The target is a DUF3848 domain-containing protein from Eubacteriales, possibly just one domain of it. The site is a largely helical surface rich in charged side chains, edged by loops.

Target sequence: MTNEELNTRLYEKMFAEQEQFRDWLLSQPPAEILNHAYEYTVREDILMSLEYHDLEDSQARALLKSGKPLKRIF

The binder is an antibody Fv, which starts as: VH: EVQLVESGGGLVQPKGSLKLSCAASGFTFSDYYMNWVRQAPGKGLEWVARILNKRRRLATYYADSVKDRFTISRDDSQSMLYLQMNNLKTEDTAMYYCVREEVVLVDDTITSFLDYWGQGTLVTVSA VL: DIQMTQSTSSLSASLGDRVTISCRASQDIDDYLNWYQQKPDGTVKVLIYYANNLQSGVPSRFSGSGSGTDYSLTISNLEQEDIATYFCQQDYSFLFTFGGGTKLEIK

Here is the predicted structure of the unmutated complex.
């Protein structure tokens, strides 16, 4: 896979992870949502940074092996 | 309901130009990767071009057979996909399909497939 | 480019039969393989993605198998509506490629 292919798959995996996290949070009581507000915002910032910058092959491959790459970076 | 409606096909002479359009409806067009696939009369399917979404910087990819002659583009505000075809050759004669790409996570792997296809628009390149 | 080969260009079978359509990649594609059905009227739909995952709304008589360079689509209990041409396609590379197609006719 080229660097562009690796980073596109990584981005899509992280995007799916964040959608699952959002869905889980929306099913929780308000207090629990507030307890995760910082994490949610940091995860959104990581996704946004990947919209503008691609990672090196070795870093992208390492994160692709994780089931939850956003959680790993947080 | 997802709908993809191609237009702009027709008869054109070699070295001519033609622009194909695809009107999309029934889904959030700006979220999806989009493709053109063609089929010459009596032949199989040939992928032509692919365009990603804004989150992936609208990156474009082309089959070697059309690279530098064709340009894929999109207008997310109007939910339109385009294919500008320049320096046309008789080998470009085909039905051209507008195709949506679905991206899914299977276990821990991201994979893609072409889930919705338009009816096609016919391009005939003949001297 | 990754070349996809369907060695059988056409085959004929009877209603209720089980058929297998083969697809070979020019390199290991790590299960990044999809199957499509094109009906005689030209309409195309995806049947199988990622080698063996059945698309929603596709009958369970369709199944995918294989790995590495060699993949297969199996249709059990053939029905009249299965008259079509079947294509494999790899999404391992951003430069997608299709097999040549296998036309299925029912006697």
């Amino acid at each position: 896979m080229t660097n562009e292919e690796l980073n596109t798959r990584l981005y899509e995996k992280m995007f799916a992870e964040q959608e699952q996290f959002r869905d889980w949070l929306l099913s929780q009581p308000p207090a629990e949502i507030l307890n995760h507000a910082y994490e949610y915002t940091v995860r959104e910032d990581i996704l946004m940074s990947l919209e503008y910058h691609d990672l090196e092959d070795s870093q992208a491959r390492a994160l692709l092996k994780s089931g939850k790459p956003l959680k790993r970076i947080f | 309901e997802v709908q993809l409606v191609e237009s702009g096909g027709g008869l054109v002479q070699p070295k001519g130009s033609l622009k194909l359009s695809c009107a999309a409806s029934g889904f959030t067009f700006s979220d999806y990767y989009m493709n053109w696939v063609r089929q010459a009369p009596g032949k199989g399917l040939e992928w032509v071009a692919r365009i990603l979404n804004k989150r992936r910087r609208l990156a474009t990819y082309y089959a070697d057979s059309v690279k530098d002659r064709f340009t894929i583009s999109r207008d997310d505000s109007q939910s339109m996909l385009y294919l500008q075809m320049n320096n046309l050759k008789t080998e470009d004669t085909a039905m051209y399909y507008c195709v949506r790409e679905e991206v899914v996570l299977v276990d821990d792997t991201i994979t893609s497939f072409l889930d919705y296809w338009g009816q096609g628009t016919l391009v005939t390149v003949s001297a | 480019d990754i070349q996809m080969t369907q060695s059988t260009s056409s085959l004929s079978a009877s209603l209720g039969d089980r058929v297998t359509i083969s697809c070979r990649a020019s390199q290991d594609i790590d299960d990044y393989l999809n199957w499509y059905q094109q009906k005689p009227d030209g309409t195309v739909k995806v049947l199988i993605y990622y080698a063996n995952n059945l698309q929603s709304g596709v009958p369970s008589r369709f199944s995918g198998s294989g790995s590495g360079t060699d993949y297969s689509l199996t249709i059990s209990n053939l029905e009249q509506e299965d008259i079509a041409t079947y294509f494999c396609q790899q999404d391992y590379s951003f430069l997608f490629t299709f097999g040549g197609g296998t036309k299925l006719e029912i006697k």

Numbering runs sequentially along each chain. Binder residues are marked VH or VL, and unmarked residues belong to the target. All structures and outcomes here come from computation, not from measurement.

## Variant 1

Q: What does VH Arg55Pro/Leu105Ile/Ile110Ser with VL Asp91Glu do to the starting design?

A: It is predicted to boost binding. In CDR-H2, VH Pro55 keeps the arginine's packing on Tyr11 and Glu51 but gives up Phe15. In CDR-H3, VH Ile105 rests against Lys13 and Ala16, which leucine only grazed. VH Ser110 trades packing on Glu12 and Lys13 for a hydrogen bond to Glu12, while retaining its contacts with Arg9. In CDR-L3, the longer VL Glu91 adds a salt bridge to Arg9.

Better pairing of charged groups may explain the gain, though no single change can take the credit. All four carry forward as the running best.

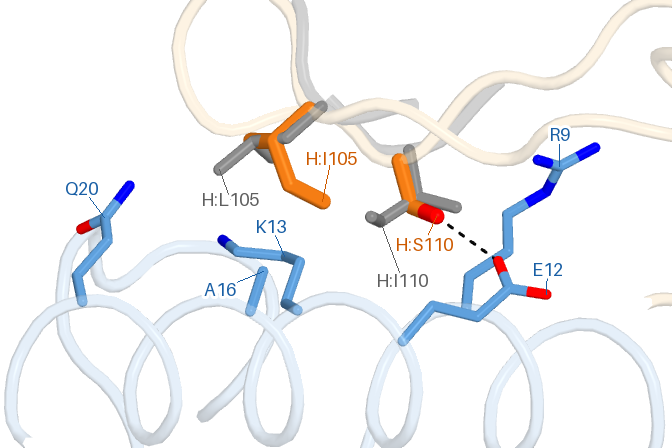
VH Ile110Ser and Leu105Ile near Arg9, Glu12, Lys13 and Ala16, with old side chains gray, new ones orange and target residues blue. The close-ups each come from a single predicted structure, whose polar contacts are dashed; the discussion ignores those that don't recur across predictions.

## Variant 2

Q: How does VH Arg57Tyr/Ser110Gln/Thr111Asp with VL Tyr32Met compare with the running best?

A: Predicted affinity falls sharply. The complex cannot be modelled reliably, so only the old contacts offer clues. VH Arg57 made a salt bridge with Asp54 and a hydrogen bond to the Glu51 backbone, VH Ser110 bonded to Glu12, and VL Tyr32 lay against Met1 and Arg9. Tyrosine cannot form that salt bridge, but any of the changes could contribute.

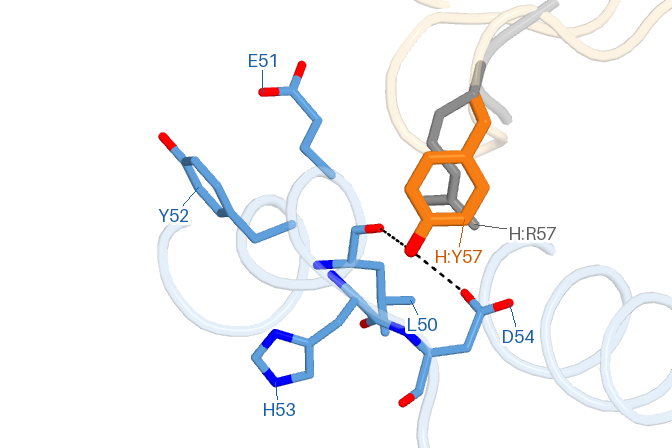
VH Arg57Tyr beside target residues Leu50 through Asp54.

## Variant 3

Q: What happens with VL Tyr92Arg alone, in CDR-L3?

A: The variant is expected to be a stronger binder. Arginine packs on Met1 just as tyrosine did, and elsewhere VH Arg56 gains packing on Asn7. These contacts do little to explain the result, although a positive charge may suit this acidic end of the helix. The change joins the running best.

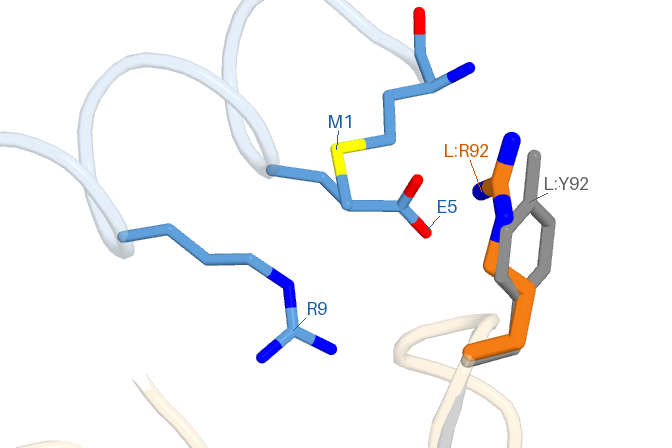
VL Tyr92Arg with Met1, Glu5 and Arg9.

## Variant 4

Q: Does VH Tyr33Trp/Arg56Leu/Val103Thr with VL Arg92Asn help or hurt?

A: It is a far poorer predicted binder, with no trustworthy placement on the target. VH Tyr33 and VH Val103 had both pressed against Glu12, and VL Arg92 against Met1. VH Arg56 had hydrogen-bonded to Thr8 and the Leu50 backbone and paired with Asp54. Leucine's side chain can do none of that polar work, making it a plausible but unproven cause.

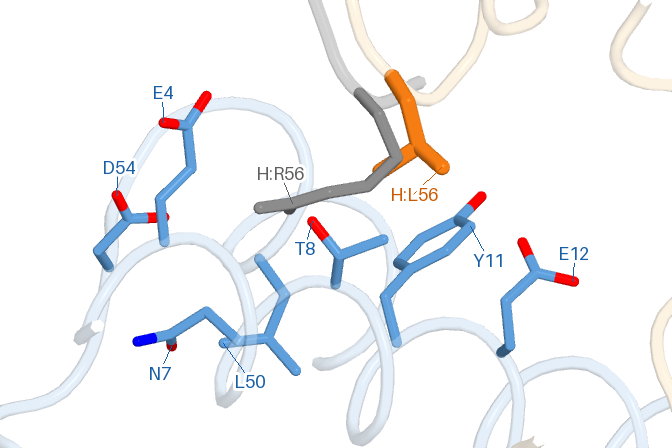
VH Arg56Leu among Asn7, Thr8, Tyr11, Leu50 and Asp54.

## Variant 5

Q: VH Pro55Arg/Arg57Lys/Ile105Leu with VL Arg92Tyr restores three starting residues and introduces a lysine. What follows?

A: The set is predicted to diminish binding greatly. VH Lys57 keeps the Asp54 salt bridge, but its hydrogen bond goes to the backbone of Leu50 instead of Glu51. VH Arg55 and VH Leu105 pack on the same partners as the residues they replace. VL Tyr92 leaves Met1, as does VL Tyr32, and VL Phe94 loses its backbone hydrogen bond to Glu5. A loosened VL contact surface may be part of the cost, so keeping a salt bridge is no guarantee.

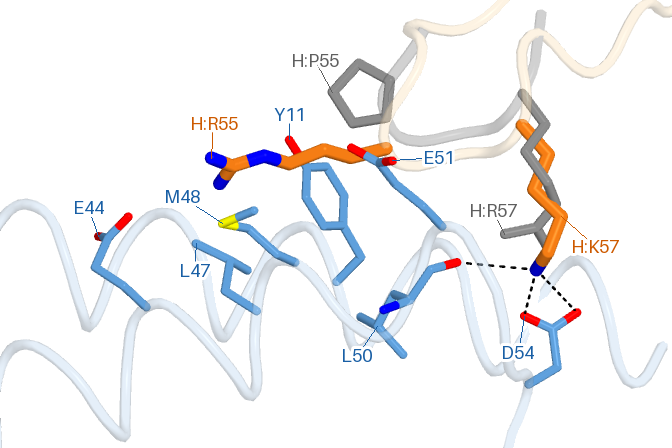
VH Arg57Lys and Pro55Arg near Tyr11, Leu50, Glu51 and Asp54.

## Variant 6

Q: What is the effect of VH Thr111Leu, in CDR-H3?

A: Predicted affinity falls. Both side chains merely brush Arg9, so the contacts leave the drop unexplained. Threonine's hydroxyl or branched shape might help support the loop.

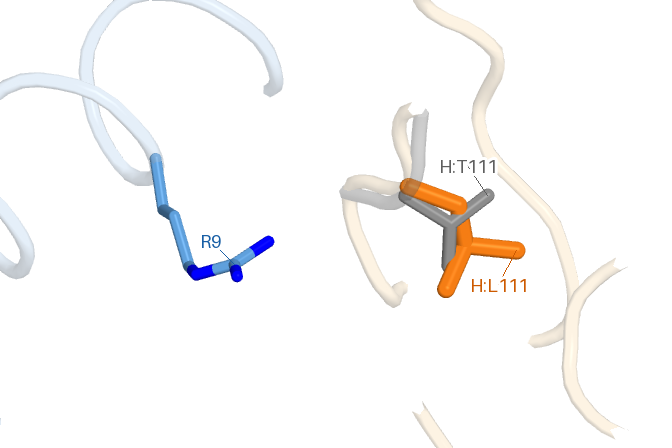
VH Thr111Leu next to Arg9.

## Variant 7

Q: One position earlier in that loop, how does VH Ser110Gly fare?

A: This is expected to be a much weaker binder. The backbone hydrogen bond to Arg9 survives, but the packing on Arg9 and the hydrogen bond to Glu12 disappear with the side chain. VH Asp108 also loses touch with Gly67. The serine side chain thus appears useful, and glycine may also make the loop too flexible.

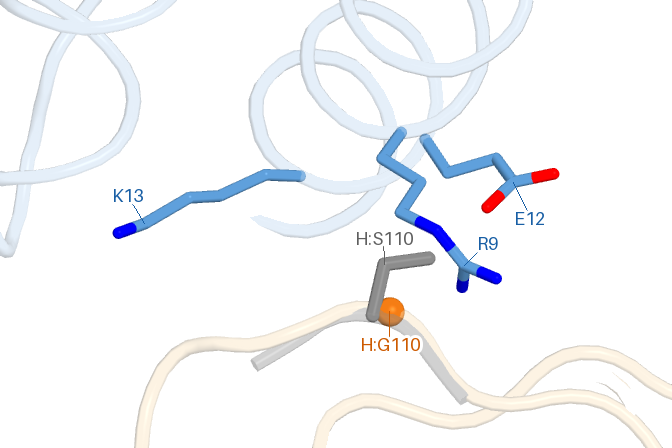
VH Ser110Gly with Arg9, Glu12 and Lys13.

## Variant 8

Q: What comes of VH Leu52Pro/Arg57Phe/Val103Leu with VL Ser93Pro?

A: Predicted affinity drops steeply. VH Phe57 gives up the arginine's bonds to Glu51 and Asp54 and lies against Thr8, Tyr11 and Glu12 instead. VH Pro52 loses a faint contact with Thr8, and VH Arg56 its hydrogen bond to that residue. VH Leu103 still packs on Glu12, and VL Pro93 still only skims Glu5. CDR-H2 seems to have shifted, and its new packing apparently fails to replace the polar bonds. The individual changes cannot be ranked.

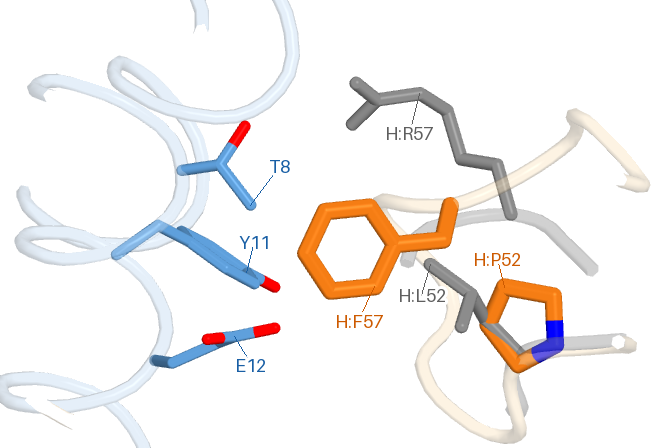
VH Arg57Phe and Leu52Pro near Thr8, Tyr11 and Glu12, with the old binder laid onto the new pose.

## Variant 9

Q: How does the design respond to VH Pro55Asn, in CDR-H2?

A: Predicted binding is about the same. Asparagine preserves the packing on Tyr11 and Glu51 and adds a hydrogen bond to Tyr11. That bond may only offset the loss of proline's rigidity or the cost of taking an amide out of water. The running best keeps proline.

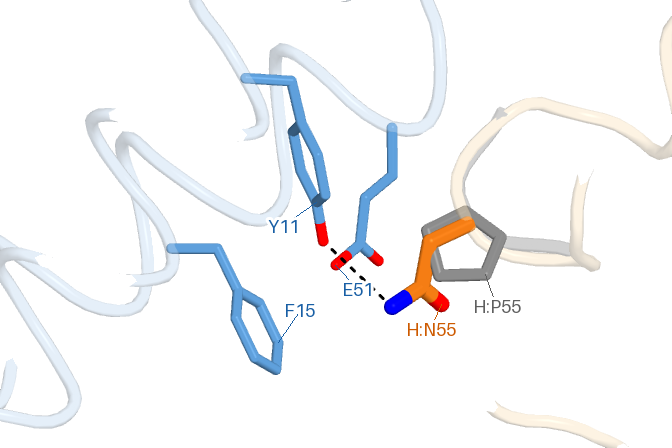
VH Pro55Asn with Tyr11, Phe15 and Glu51.

## Variant 10

Q: Does lengthening an acidic CDR-H3 side chain, through VH Asp108Glu, matter?

A: Predicted affinity is essentially unchanged. Either residue packs on Gly67 and makes a backbone hydrogen bond to Lys13. Such a bond need not depend on side-chain length, which probably explains the tolerance. Aspartate stays.

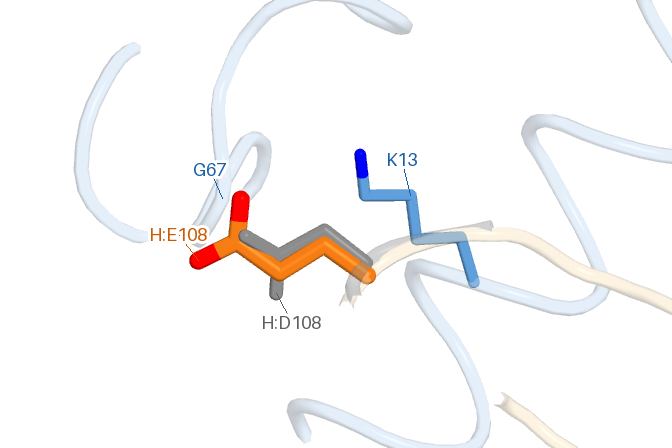
VH Asp108Glu with Lys13 and Gly67.

## Variant 11

Q: What does VH Arg56Tyr, in CDR-H2, do by itself?

A: It is predicted to diminish binding severely. Arginine packed along Asn7, Thr8 and Tyr11 while bonding to Thr8, the Leu50 backbone and Asp54. Tyrosine holds no lasting contact with the target. A long, positive side chain with several hydrogen-bond donors seems suited to spanning these two parts of the site, as a neutral ring is not.

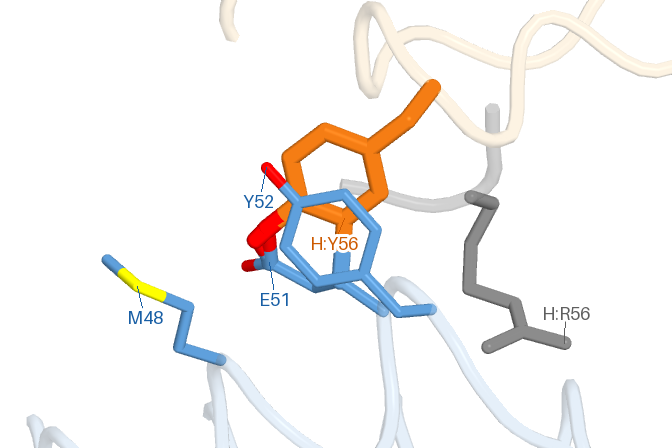
VH Arg56Tyr near Met48, Glu51 and Tyr52, with the old binder laid onto the new pose.

## Variant 12

Q: And what about VH Arg56Pro?

A: The result is a much poorer predicted binder. Proline touches Glu51 and Tyr52 but makes none of the arginine's bonds, and neighbouring VH Pro55 comes away from Tyr11 and Glu51. Two very different replacements now suggest that arginine's reach and charge anchor this loop.

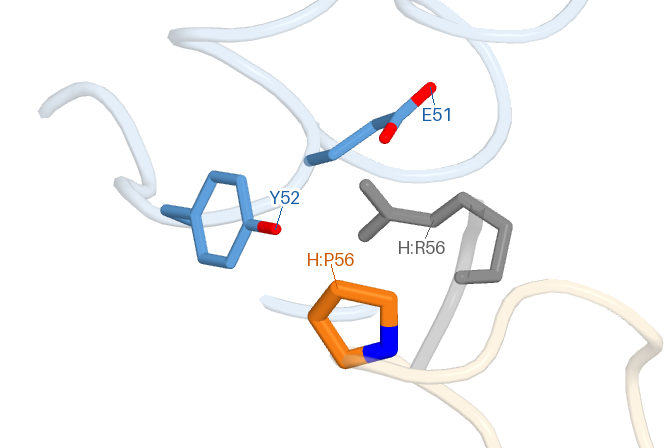
VH Arg56Pro near Glu51 and Tyr52, with the old binder laid onto the new pose.

## Variant 13

Q: In CDR-H1, what is the outcome of VH Tyr33Asn?

A: Expect a far weaker binder. Tyrosine both packed on Glu12 and hydrogen-bonded to it, whereas asparagine finds no stable partner on the target. VL Phe94 gains packing on Glu4, but VH Asp108 loses Gly67. Asparagine can donate hydrogen bonds, yet is probably too short to do so here.

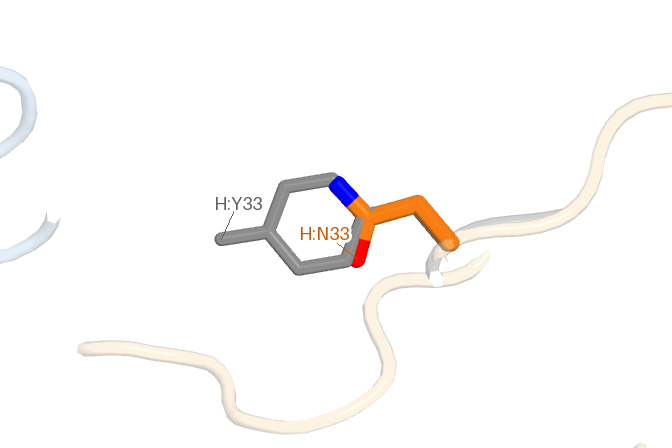
VH Tyr33Asn, with the old binder laid onto the new pose and no target residue close enough to draw.

## Variant 14

Q: Where does VH Tyr33Ile/Arg56Tyr/Ser110Thr with VL Arg92Lys land?

A: Predicted affinity falls a long way, and no dependable binding geometry emerges. VH Arg56Tyr was already very costly alone, and VH Ile33 lacks the hydroxyl that bonded to Glu12. Those losses could mask any effect of the milder changes at VH 110 and VL 92.

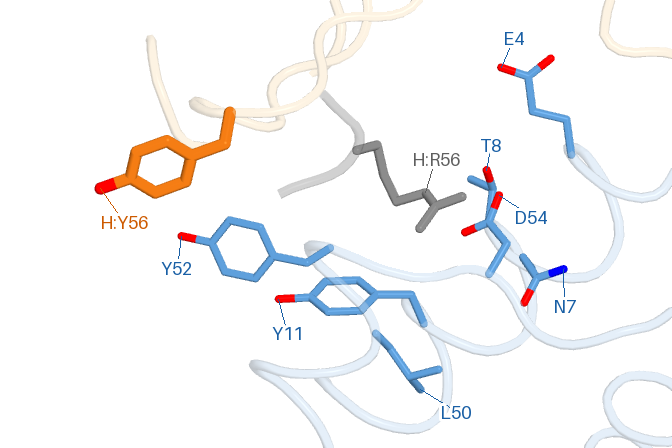
VH Arg56Tyr near Thr8, Tyr11, Leu50 and Asp54, with the variant laid onto the earlier design's pose.

## Variant 15

Q: What does VH Ser110Tyr with VL Glu91Gln/Arg92Glu/Phe94Asn bring?

A: It is expected to be a much weaker binder, and its position on the target is uncertain. VL Gln91 lacks the charge that paired with Arg9, VL Glu92 reverses a charge near Met1, and VL Asn94 lacks the ring that lay on Glu5 and Thr8. VH Tyr110 may crowd the space serine occupied by Arg9 and Glu12. These effects cannot be separated.

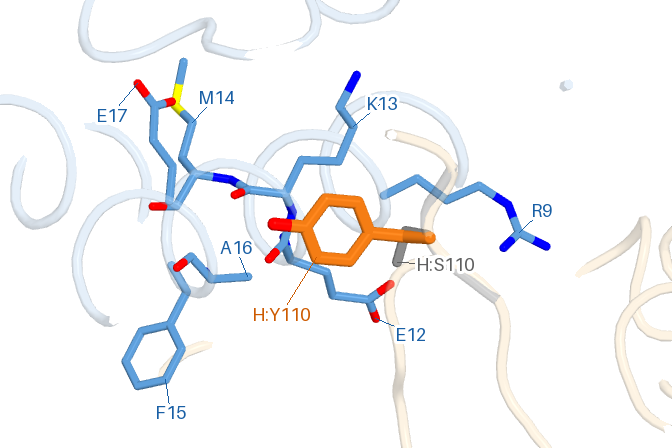
VH Ser110Tyr near Arg9, Glu12, Lys13 and Ala16, with the variant laid onto the earlier design's pose.

## What the predictions favor

The best design overall is variant 3, which carries VH Arg55Pro/Leu105Ile/Ile110Ser and VL Asp91Glu/Tyr92Arg. It is a better predicted binder than the start, and its interface is modelled with confidence.

Final sequence: VH: EVQLVESGGGLVQPKGSLKLSCAASGFTFSDYYMNWVRQAPGKGLEWVARILNKPRRLATYYADSVKDRFTISRDDSQSMLYLQMNNLKTEDTAMYYCVREEVVIVDDTSTSFLDYWGQGTLVTVSA VL: DIQMTQSTSSLSASLGDRVTISCRASQDIDDYLNWYQQKPDGTVKVLIYYANNLQSGVPSRFSGSGSGTDYSLTISNLEQEDIATYFCQQERSFLFTFGGGTKLEIK

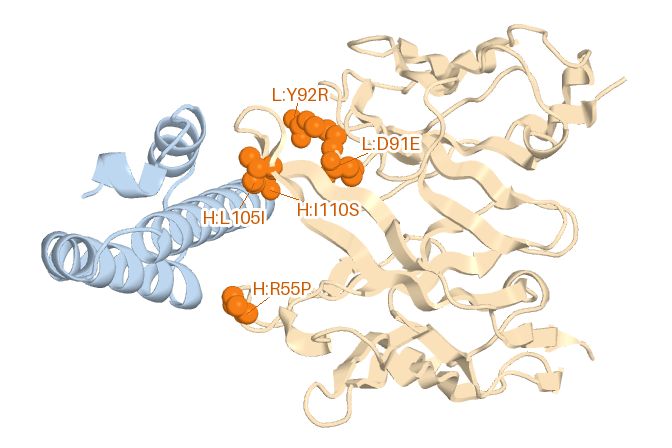
The final complex, with the target pale blue, the binder pale orange and side chains that differ from the start as orange spheres.

The predictions favor side chains that match this charged surface in both chemistry and reach. Single changes give the clearest support to arginine at VH 56 for Thr8, Leu50 and Asp54, and to tyrosine at VH 33 and serine at VH 110 for Glu12. They also favor arginine over tyrosine at VL 92 and threonine over leucine at VH 111, for less obvious reasons.

Grouped changes give weaker support to arginine at VH 57 for Asp54, glutamate at VL 91 for Arg9, and nonpolar packing from VH Ile105 and VL Phe94. VH 55 accepts proline or asparagine, and VH 108 either acidic residue.

The changes to avoid are those that strip the CDR-H2 arginines of their charge or shorten the side chains that hydrogen-bond to Glu12.